Designing a nanobody against a Photobacterium spermine/spermidine acetyltransferase

The target is a spermine/spermidine acetyltransferase from Photobacterium, an enzyme of the family that acetylates polyamines.

Target sequence: MDQIITLDVAKKEDVQAVYQLEKRLFGDHCYPAFFIRQAYDCWPAGLFVARKVGEVVGYVLCAPQFTNEASVASEGWILALAVDSSVQGKGVGRQLMQAAMERLSGCEKLWLTVHPNNYAKKLYQQLGFIDVEQENDYFGLDQPRVKMLYVAG

Starting nanobody: EVQLVESGGGLVKPGGSLRLSCAASGFTISDYTLAWFRQAPGKEREFVSAIPVDGSTYYADSVKGRFTISRDNAKNSLYLQMNSLRAEDTAVYYCAAERAWNWDRPPLYWGQGTLVTVSS

Modelled complex:
Amino acid sequence: MDQIITLDVAKKEDVQAVYQLEKRLFGDHCYPAFFIRQAYDCWPAGLFVARKVGEVVGYVLCAPQFTNEASVASEGWILALAVDSSVQGKGVGRQLMQAAMERLSGCEKLWLTVHPNNYAKKLYQQLGFIDVEQENDYFGLDQPRVKMLYVAG
Amino acid sequence: EVQLVESGGGLVKPGGSLRLSCAASGFTISDYTLAWFRQAPGKEREFVSAIPVDGSTYYADSVKGRFTISRDNAKNSLYLQMNSLRAEDTAVYYCAAERAWNWDRPPLYWGQGTLVTVSS
């Protein structure tokens, strides 16, 4: 019997659990705790968590992008997706992405960046994202990113 | 201390085969995605192959059909069987481990690398 994975919009008490997951998954490259809290405060409906038996095992963060011309954002970003390898094969990454994309369903365009060698790109491609450009030093030396775009409609 | 140590590199003629090994110590690999990367002289490090916890396998297009990744959790080890080697496969090969399903950030652990040279 498969253990049940549930998805929820994050609550304030989930902020620490997301940070602990970040530390476990990424070590010295994790996002700092203050960023997770600020993301929750700024975009509370854009932070989703996946739980297995009450434990947070994945999350997605999304946010609208404002432009000079619009009072309502026409573009949005998937800023982070992280899933513990121990729950791979249960569709958790896809479900989190779908939740974020639905939250941003009012946007004309959705953006993300991904490491060019990240095999999760296949998931993003299956969801309709396409490569737009690659920047070889996006986050500094040896930290390239591919910028991917989804066009609604 | 966490370490990944590659072995099995060497000089081989085109069309030949090599088997690389990567031994992990200081952690158990069972909850990690494992991968091979390579870096040819003067070039950027590139993805070769990955094997997540569920045993699925992923390959760069340039090595599909020629290379086979495997893992042995009981021996805490990762392997790369390289067949039909070509001159363009010449590189230092690195093993890497990441706890996250998706490689969004640099891997948690890297090995020191093992040199593979394919030449007549």

The site on the target combines hydrophobic helix residues such as Leu25, Phe26 and Tyr119, polar loops around Ser85 and Asn118, and charges including Glu22, Asp84 and Arg145. Numbering runs sequentially along each chain and follows no antibody scheme.

None of these binders was made or assayed, so all structures and outcomes are predictions. Each mutant is built on, and compared with, the best design so far, called the template.

What does D31N+A100F do to the starting nanobody? It ranks far lower. Binder Asp31, in CDR1, only grazes the target, whereas Ala100, in CDR3, fits against target Leu25 and Phe26. The mutant cannot be placed reliably. A phenyl ring may be too large for the alanine's space, but the two mutations are not separated.

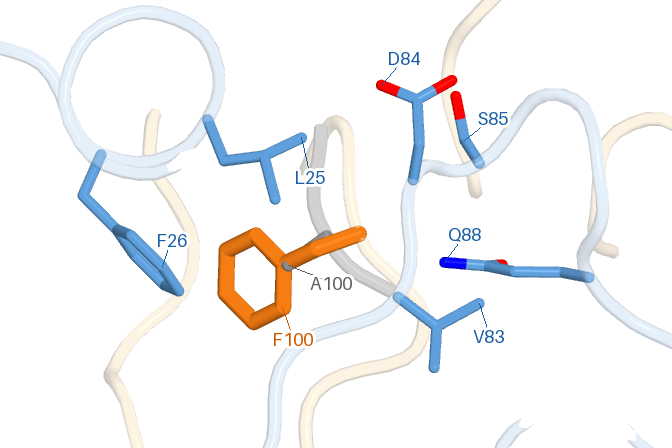
A100F near target Leu25, Phe26 and Ser85, with the old side chain gray, the new one orange and target residues blue. Throughout, dashed lines are the polar contacts of just the one model drawn; the text follows the consensus of the predictions, so the two can differ.

How does N102V+R105L, both in CDR3, fare? It is expected to hurt greatly. Binder Asn102 hydrogen-bonds to the backbone of target Leu81. Binder Arg105 forms a salt bridge with target Glu22, lies against Phe26 and Tyr31, and hydrogen-bonds to the His29 backbone. Hydrocarbon side chains cannot supply these polar links, which may be why no dependable complex emerges.

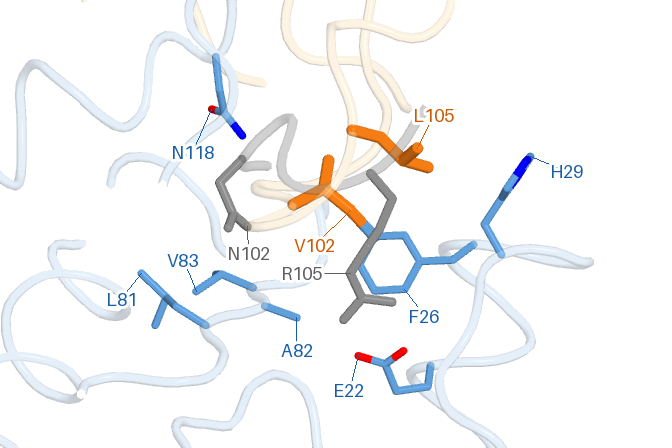
N102V+R105L with target Glu22, Phe26, His29 and Leu81.

What if R105E alone reverses the charge? The mutant ranks far lower, with no clear binding arrangement. The loss belongs to binder position 105 this time: glutamate cannot replace the salt bridge and would probably be repelled by target Glu22.

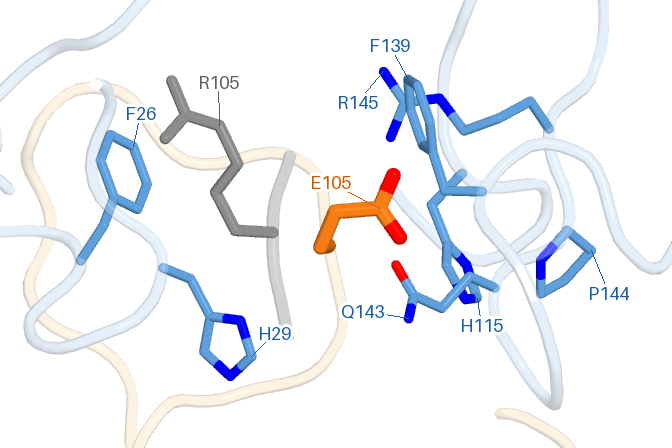
R105E laid onto the template's pose, with target Phe26, His29 and Arg145.

How about V53L+R105D? This too ranks far lower and has no trustworthy pose. Binder Val53, in CDR2, rests against target Ser85 in the template. Aspartate at 105 likely shares glutamate's charge problem, leaving the effect of the larger leucine unknown.

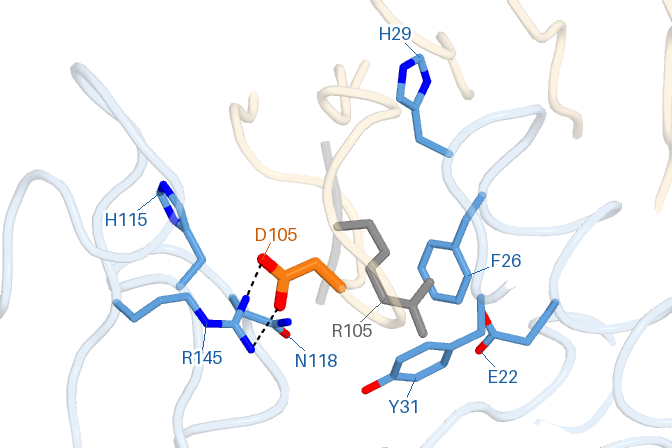
R105D with target Glu22, Phe26, His29 and Tyr31.

What happens when D104G removes a CDR3 side chain? The mutation is expected to hurt. Binder Asp104 holds target Arg145 through a salt bridge and a backbone hydrogen bond, while glycine only brushes Arg145 and Asn118. Losing the charge pair is a plausible cause, and glycine may also loosen the loop.

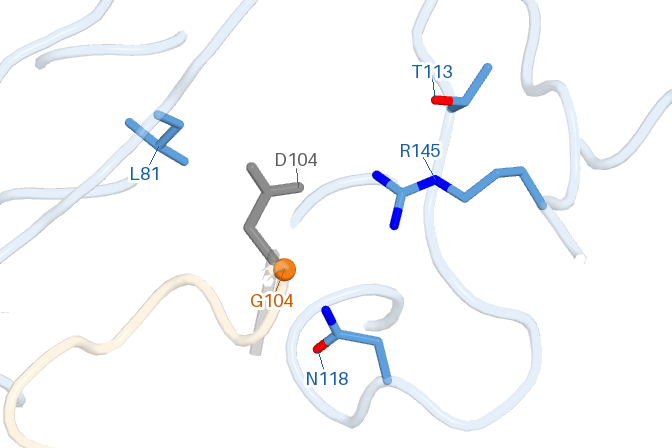
D104G beside target Asn118 and Arg145.

Where does D31N+R105H rank? Far lower than the template. Its modelled position is too uncertain to reveal new contacts. Histidine is shorter than arginine and mostly neutral, so it probably pairs poorly with target Glu22, although D31N could contribute.

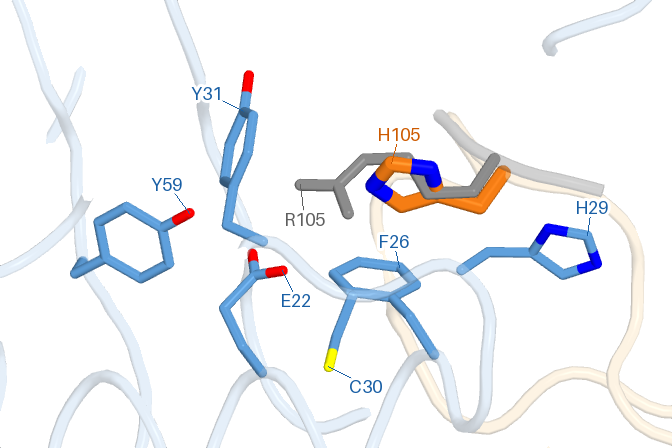
R105H among target Glu22, Phe26, His29 and Tyr31.

What does A50G, in CDR2, change? The ranking stays about level, and the starting design remains the template. Binder Ala50 touches target Tyr119, which glycine scarcely reaches, and binder Thr33 and Trp101 lose hydrogen bonds to that tyrosine. These particular contacts appear dispensable.

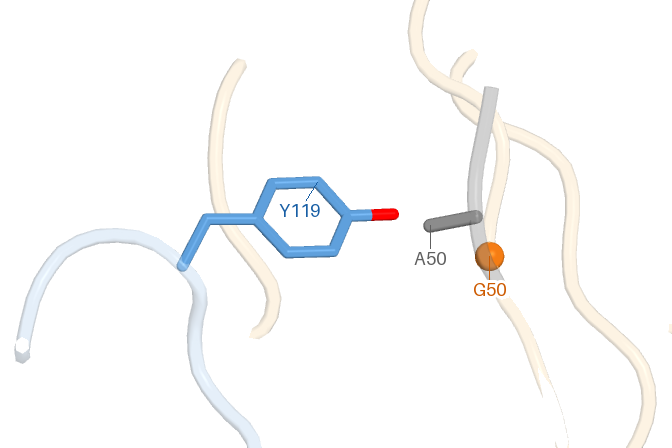
A50G next to target Tyr119.

How does D54H+E98F, spanning CDR2 and CDR3, compare? It ranks higher and becomes the template. Binder His54 leans on target Gln88 as the aspartate did, and Phe98, like the glutamate, hardly meets target Ser85. Elsewhere, hydrogen bonds appear from binder Thr33 to target Gln88 and from binder Asn102 to target Asn118, while others vanish. The contacts do not clearly explain the gain, and neither mutation can claim it alone.

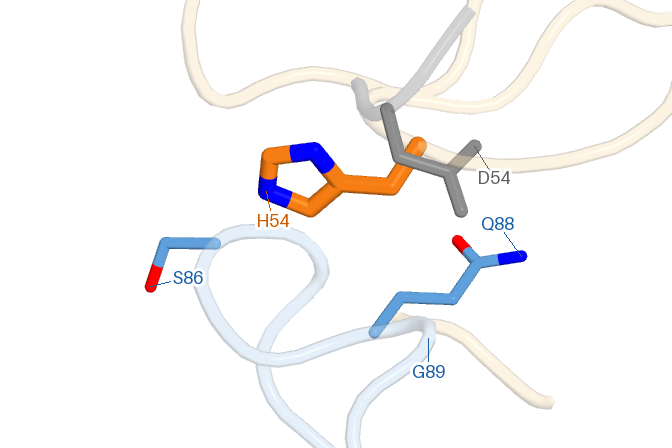
D54H with target Ser86, Gln88 and Gly89.

What follows from Y32N+L108M? The pair is expected to hurt. Binder position 32, in CDR1, stays at the fringe of target Ser85. Binder Leu108, in CDR3, covers target Leu25 and Phe26, but methionine keeps only Phe26. Thinner hydrophobic cover may be responsible, though losing the tyrosine could also matter.

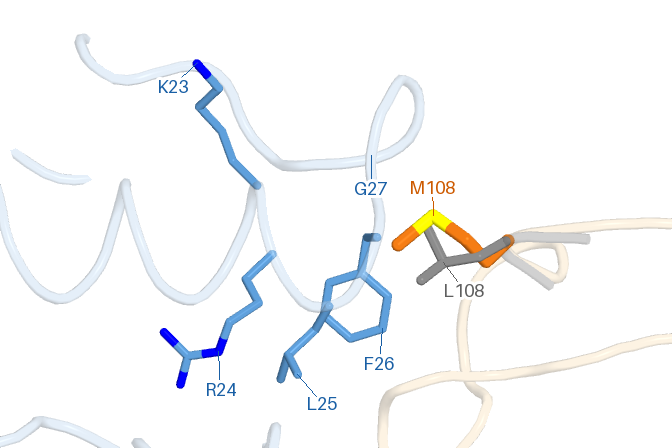
L108M beside target Leu25 and Phe26.

What do the aromatic residues of D104W+R105Y bring? A far lower rank. Binder Trp104 settles against target His115, Asn117 and Asn118 and hydrogen-bonds to His115, but gives up the salt bridge to Arg145. Binder Tyr105 finds no lasting partner. The new packing seemingly cannot repay the lost charge pairs.

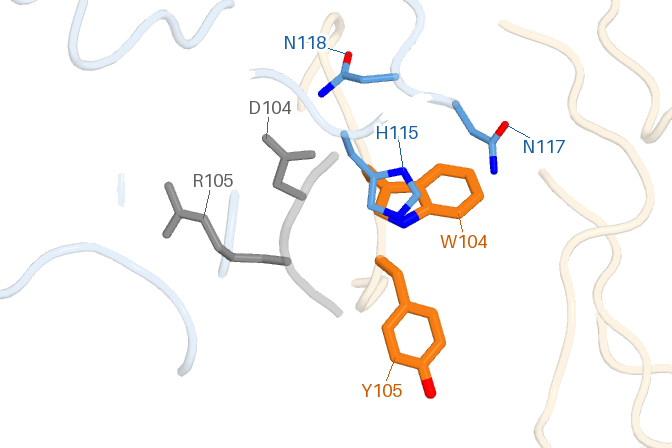
D104W+R105Y with target His115, Asn117 and Asn118, the old binder laid onto the new pose.

How does W101V+L108F, shrinking one CDR3 residue and enlarging another, perform? It ranks lower. Binder Val101 keeps the backbone hydrogen bond to target Val83 but no longer reaches Tyr119 and Ala120 as tryptophan did. Binder Phe108 retains target Leu25 and Phe26 and adds Gly27. The missing indole is thus the likelier cause, though it is not isolated.

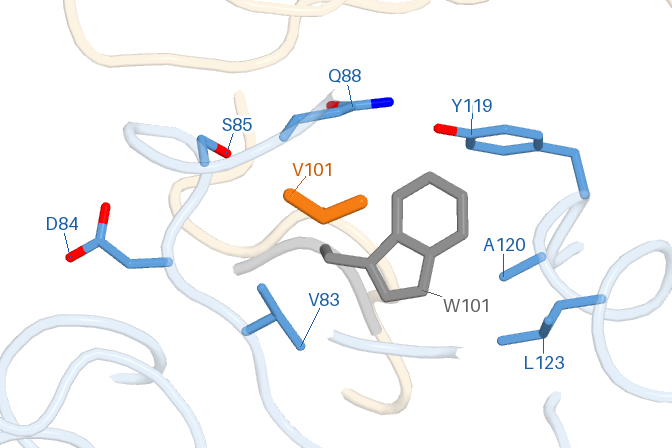
W101V with target Val83, Gln88, Tyr119 and Ala120.

What is the effect of H54D+N102D? It is expected to help, and this mutant becomes the template, with Phe98 retained. The restored binder Asp54 now hydrogen-bonds to target Gln88. Binder Asp102 keeps the hydrogen bond to target Asn118 and trades those to Leu81 and Tyr124 for close contact with Asn118 and Tyr119. Carboxylates accept hydrogen bonds well from such amide side chains, so either mutation might contribute.

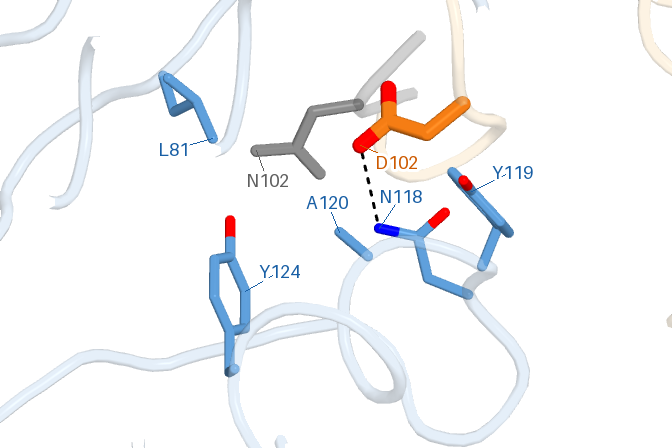
N102D with target Leu81, Asn118, Tyr119 and Tyr124.

Where does D102H+L108S land? It ranks far lower. Binder His102 touches target Ala120 but loses the hydrogen bond to Asn118. The small, polar binder Ser108 leaves target Phe26 and only skims Leu25. A polar link and hydrophobic cover disappear together, and both losses may count.

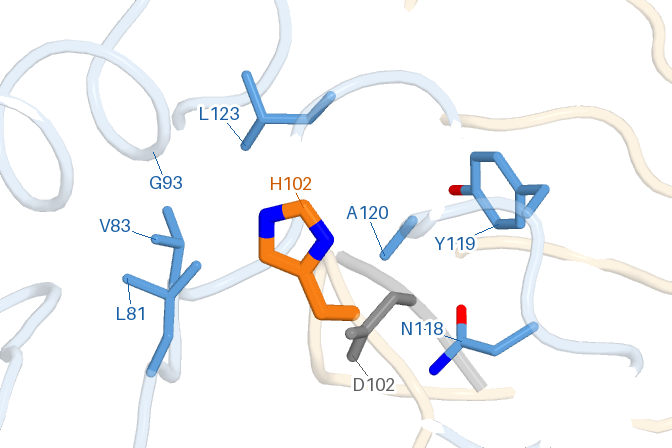
D102H near target Asn118, Tyr119 and Ala120.

What does P52F, in CDR2, do on its own? It ranks higher and is carried into the template. Binder Pro52 contacts target Gln88, while phenylalanine spans both Gln88 and Tyr119, and binder Tyr58 gains contact with target Lys122. The broader aromatic surface apparently outweighs the hydrogen bonds that binder Asp54 loses to Gln88.

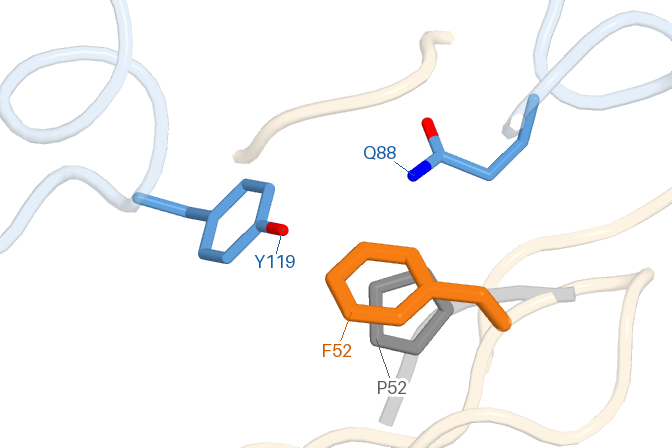
P52F with target Gln88 and Tyr119.

How does R105H behave alone on this template? It is expected to hurt badly. Binder His105 still lies against target Phe26 and His29, but the Glu22 salt bridge, the Tyr31 contact and the hydrogen bond to the His29 backbone are gone. Partial packing seems a poor substitute for arginine's reach and charge.

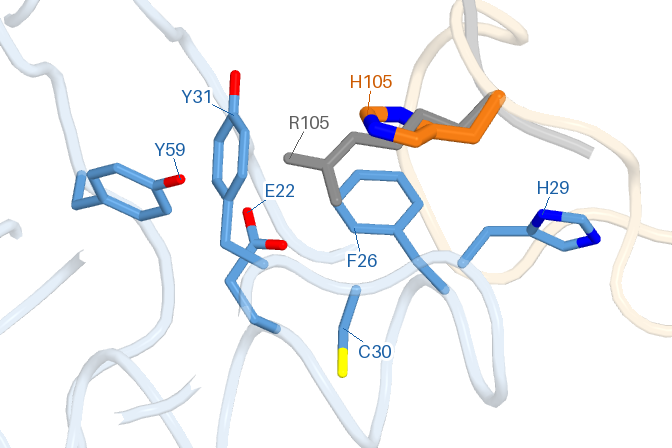
R105H with target Glu22, Phe26, His29 and Tyr31.

What about A100M+D104Q? The mutant ranks far lower and cannot be positioned with confidence. Binder Met100 may crowd target Leu25 and Phe26, while neutral binder Gln104 cannot form a salt bridge with target Arg145. Either reading fits earlier mutants at these positions.

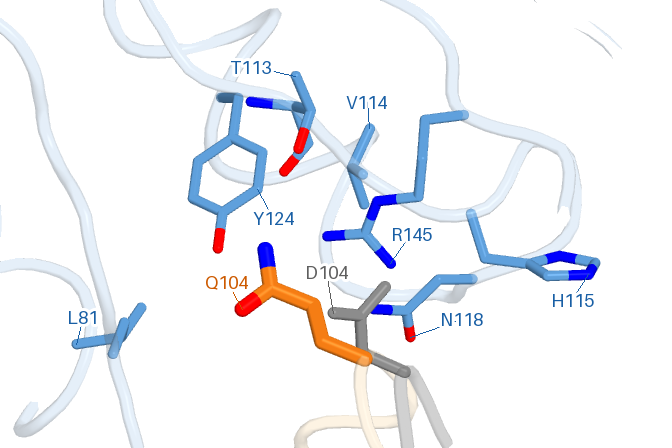
D104Q laid onto the template's pose, with target His115, Asn118 and Arg145.

What results from replacing two CDR3 arginines in R99N+R105K? A large loss is expected, and the pose is unresolved. Binder Arg99 pairs with target Asp84 and touches Arg24 and Leu25, while its backbone hydrogen-bonds to Ser85. Asparagine removes the charge. Lysine at 105 stays positive but lacks arginine's flat, hydrogen-bonding guanidinium group. How the loss divides between them is unknown.

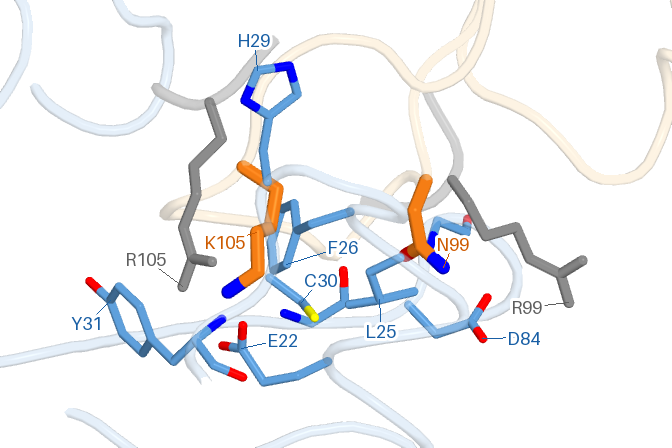
R99N+R105K laid onto the template's pose, with target Glu22, Phe26, Asp84 and Ser85.

The best design overall carries P52F+E98F+N102D, with binder position 54 back at aspartate. It ranks far higher than the start, and its interface is predicted with confidence.

Final nanobody: EVQLVESGGGLVKPGGSLRLSCAASGFTISDYTLAWFRQAPGKEREFVSAIFVDGSTYYADSVKGRFTISRDNAKNSLYLQMNSLRAEDTAVYYCAAFRAWDWDRPPLYWGQGTLVTVSS

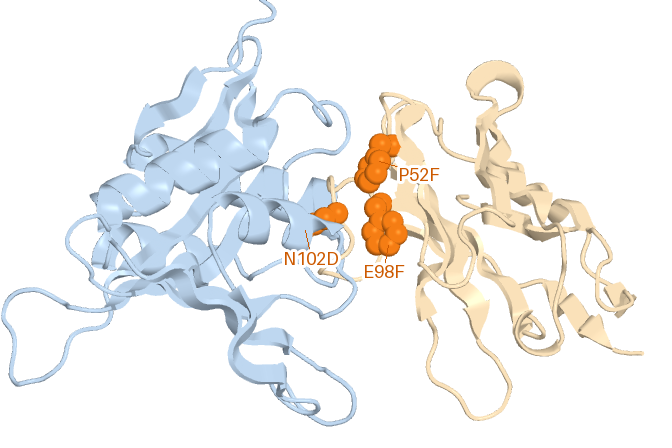
The final complex, with the target pale blue, the binder pale orange and the side chains of P52F+E98F+N102D as orange spheres.

The predictions favor a binder whose CDR3 carries the interface and matches the target's charges: Arg105 with target Glu22, Asp104 with target Arg145 and, on less direct evidence, Arg99 with target Asp84. Every mutant lacking Arg105 ranks far lower.

Around these charges, they favor a small Ala100 and a hydrophobic Leu108 against target Leu25 and Phe26, a large Trp101 beside target Val83 and Ala120, and a hydrogen-bonding Asp102 at target Asn118, though these preferences all come from paired mutations. In CDR2, an aromatic ring at position 52 is expected to help by reaching target Gln88 and Tyr119. Binder Trp103 contacts target Asn118 and Tyr119 but is never varied, and the role of binder Phe98 remains unexplained.

The predictions argue against neutralizing or reversing the paired charges and, more tentatively, against adding bulk at binder position 100, shrinking position 101 or making position 108 polar.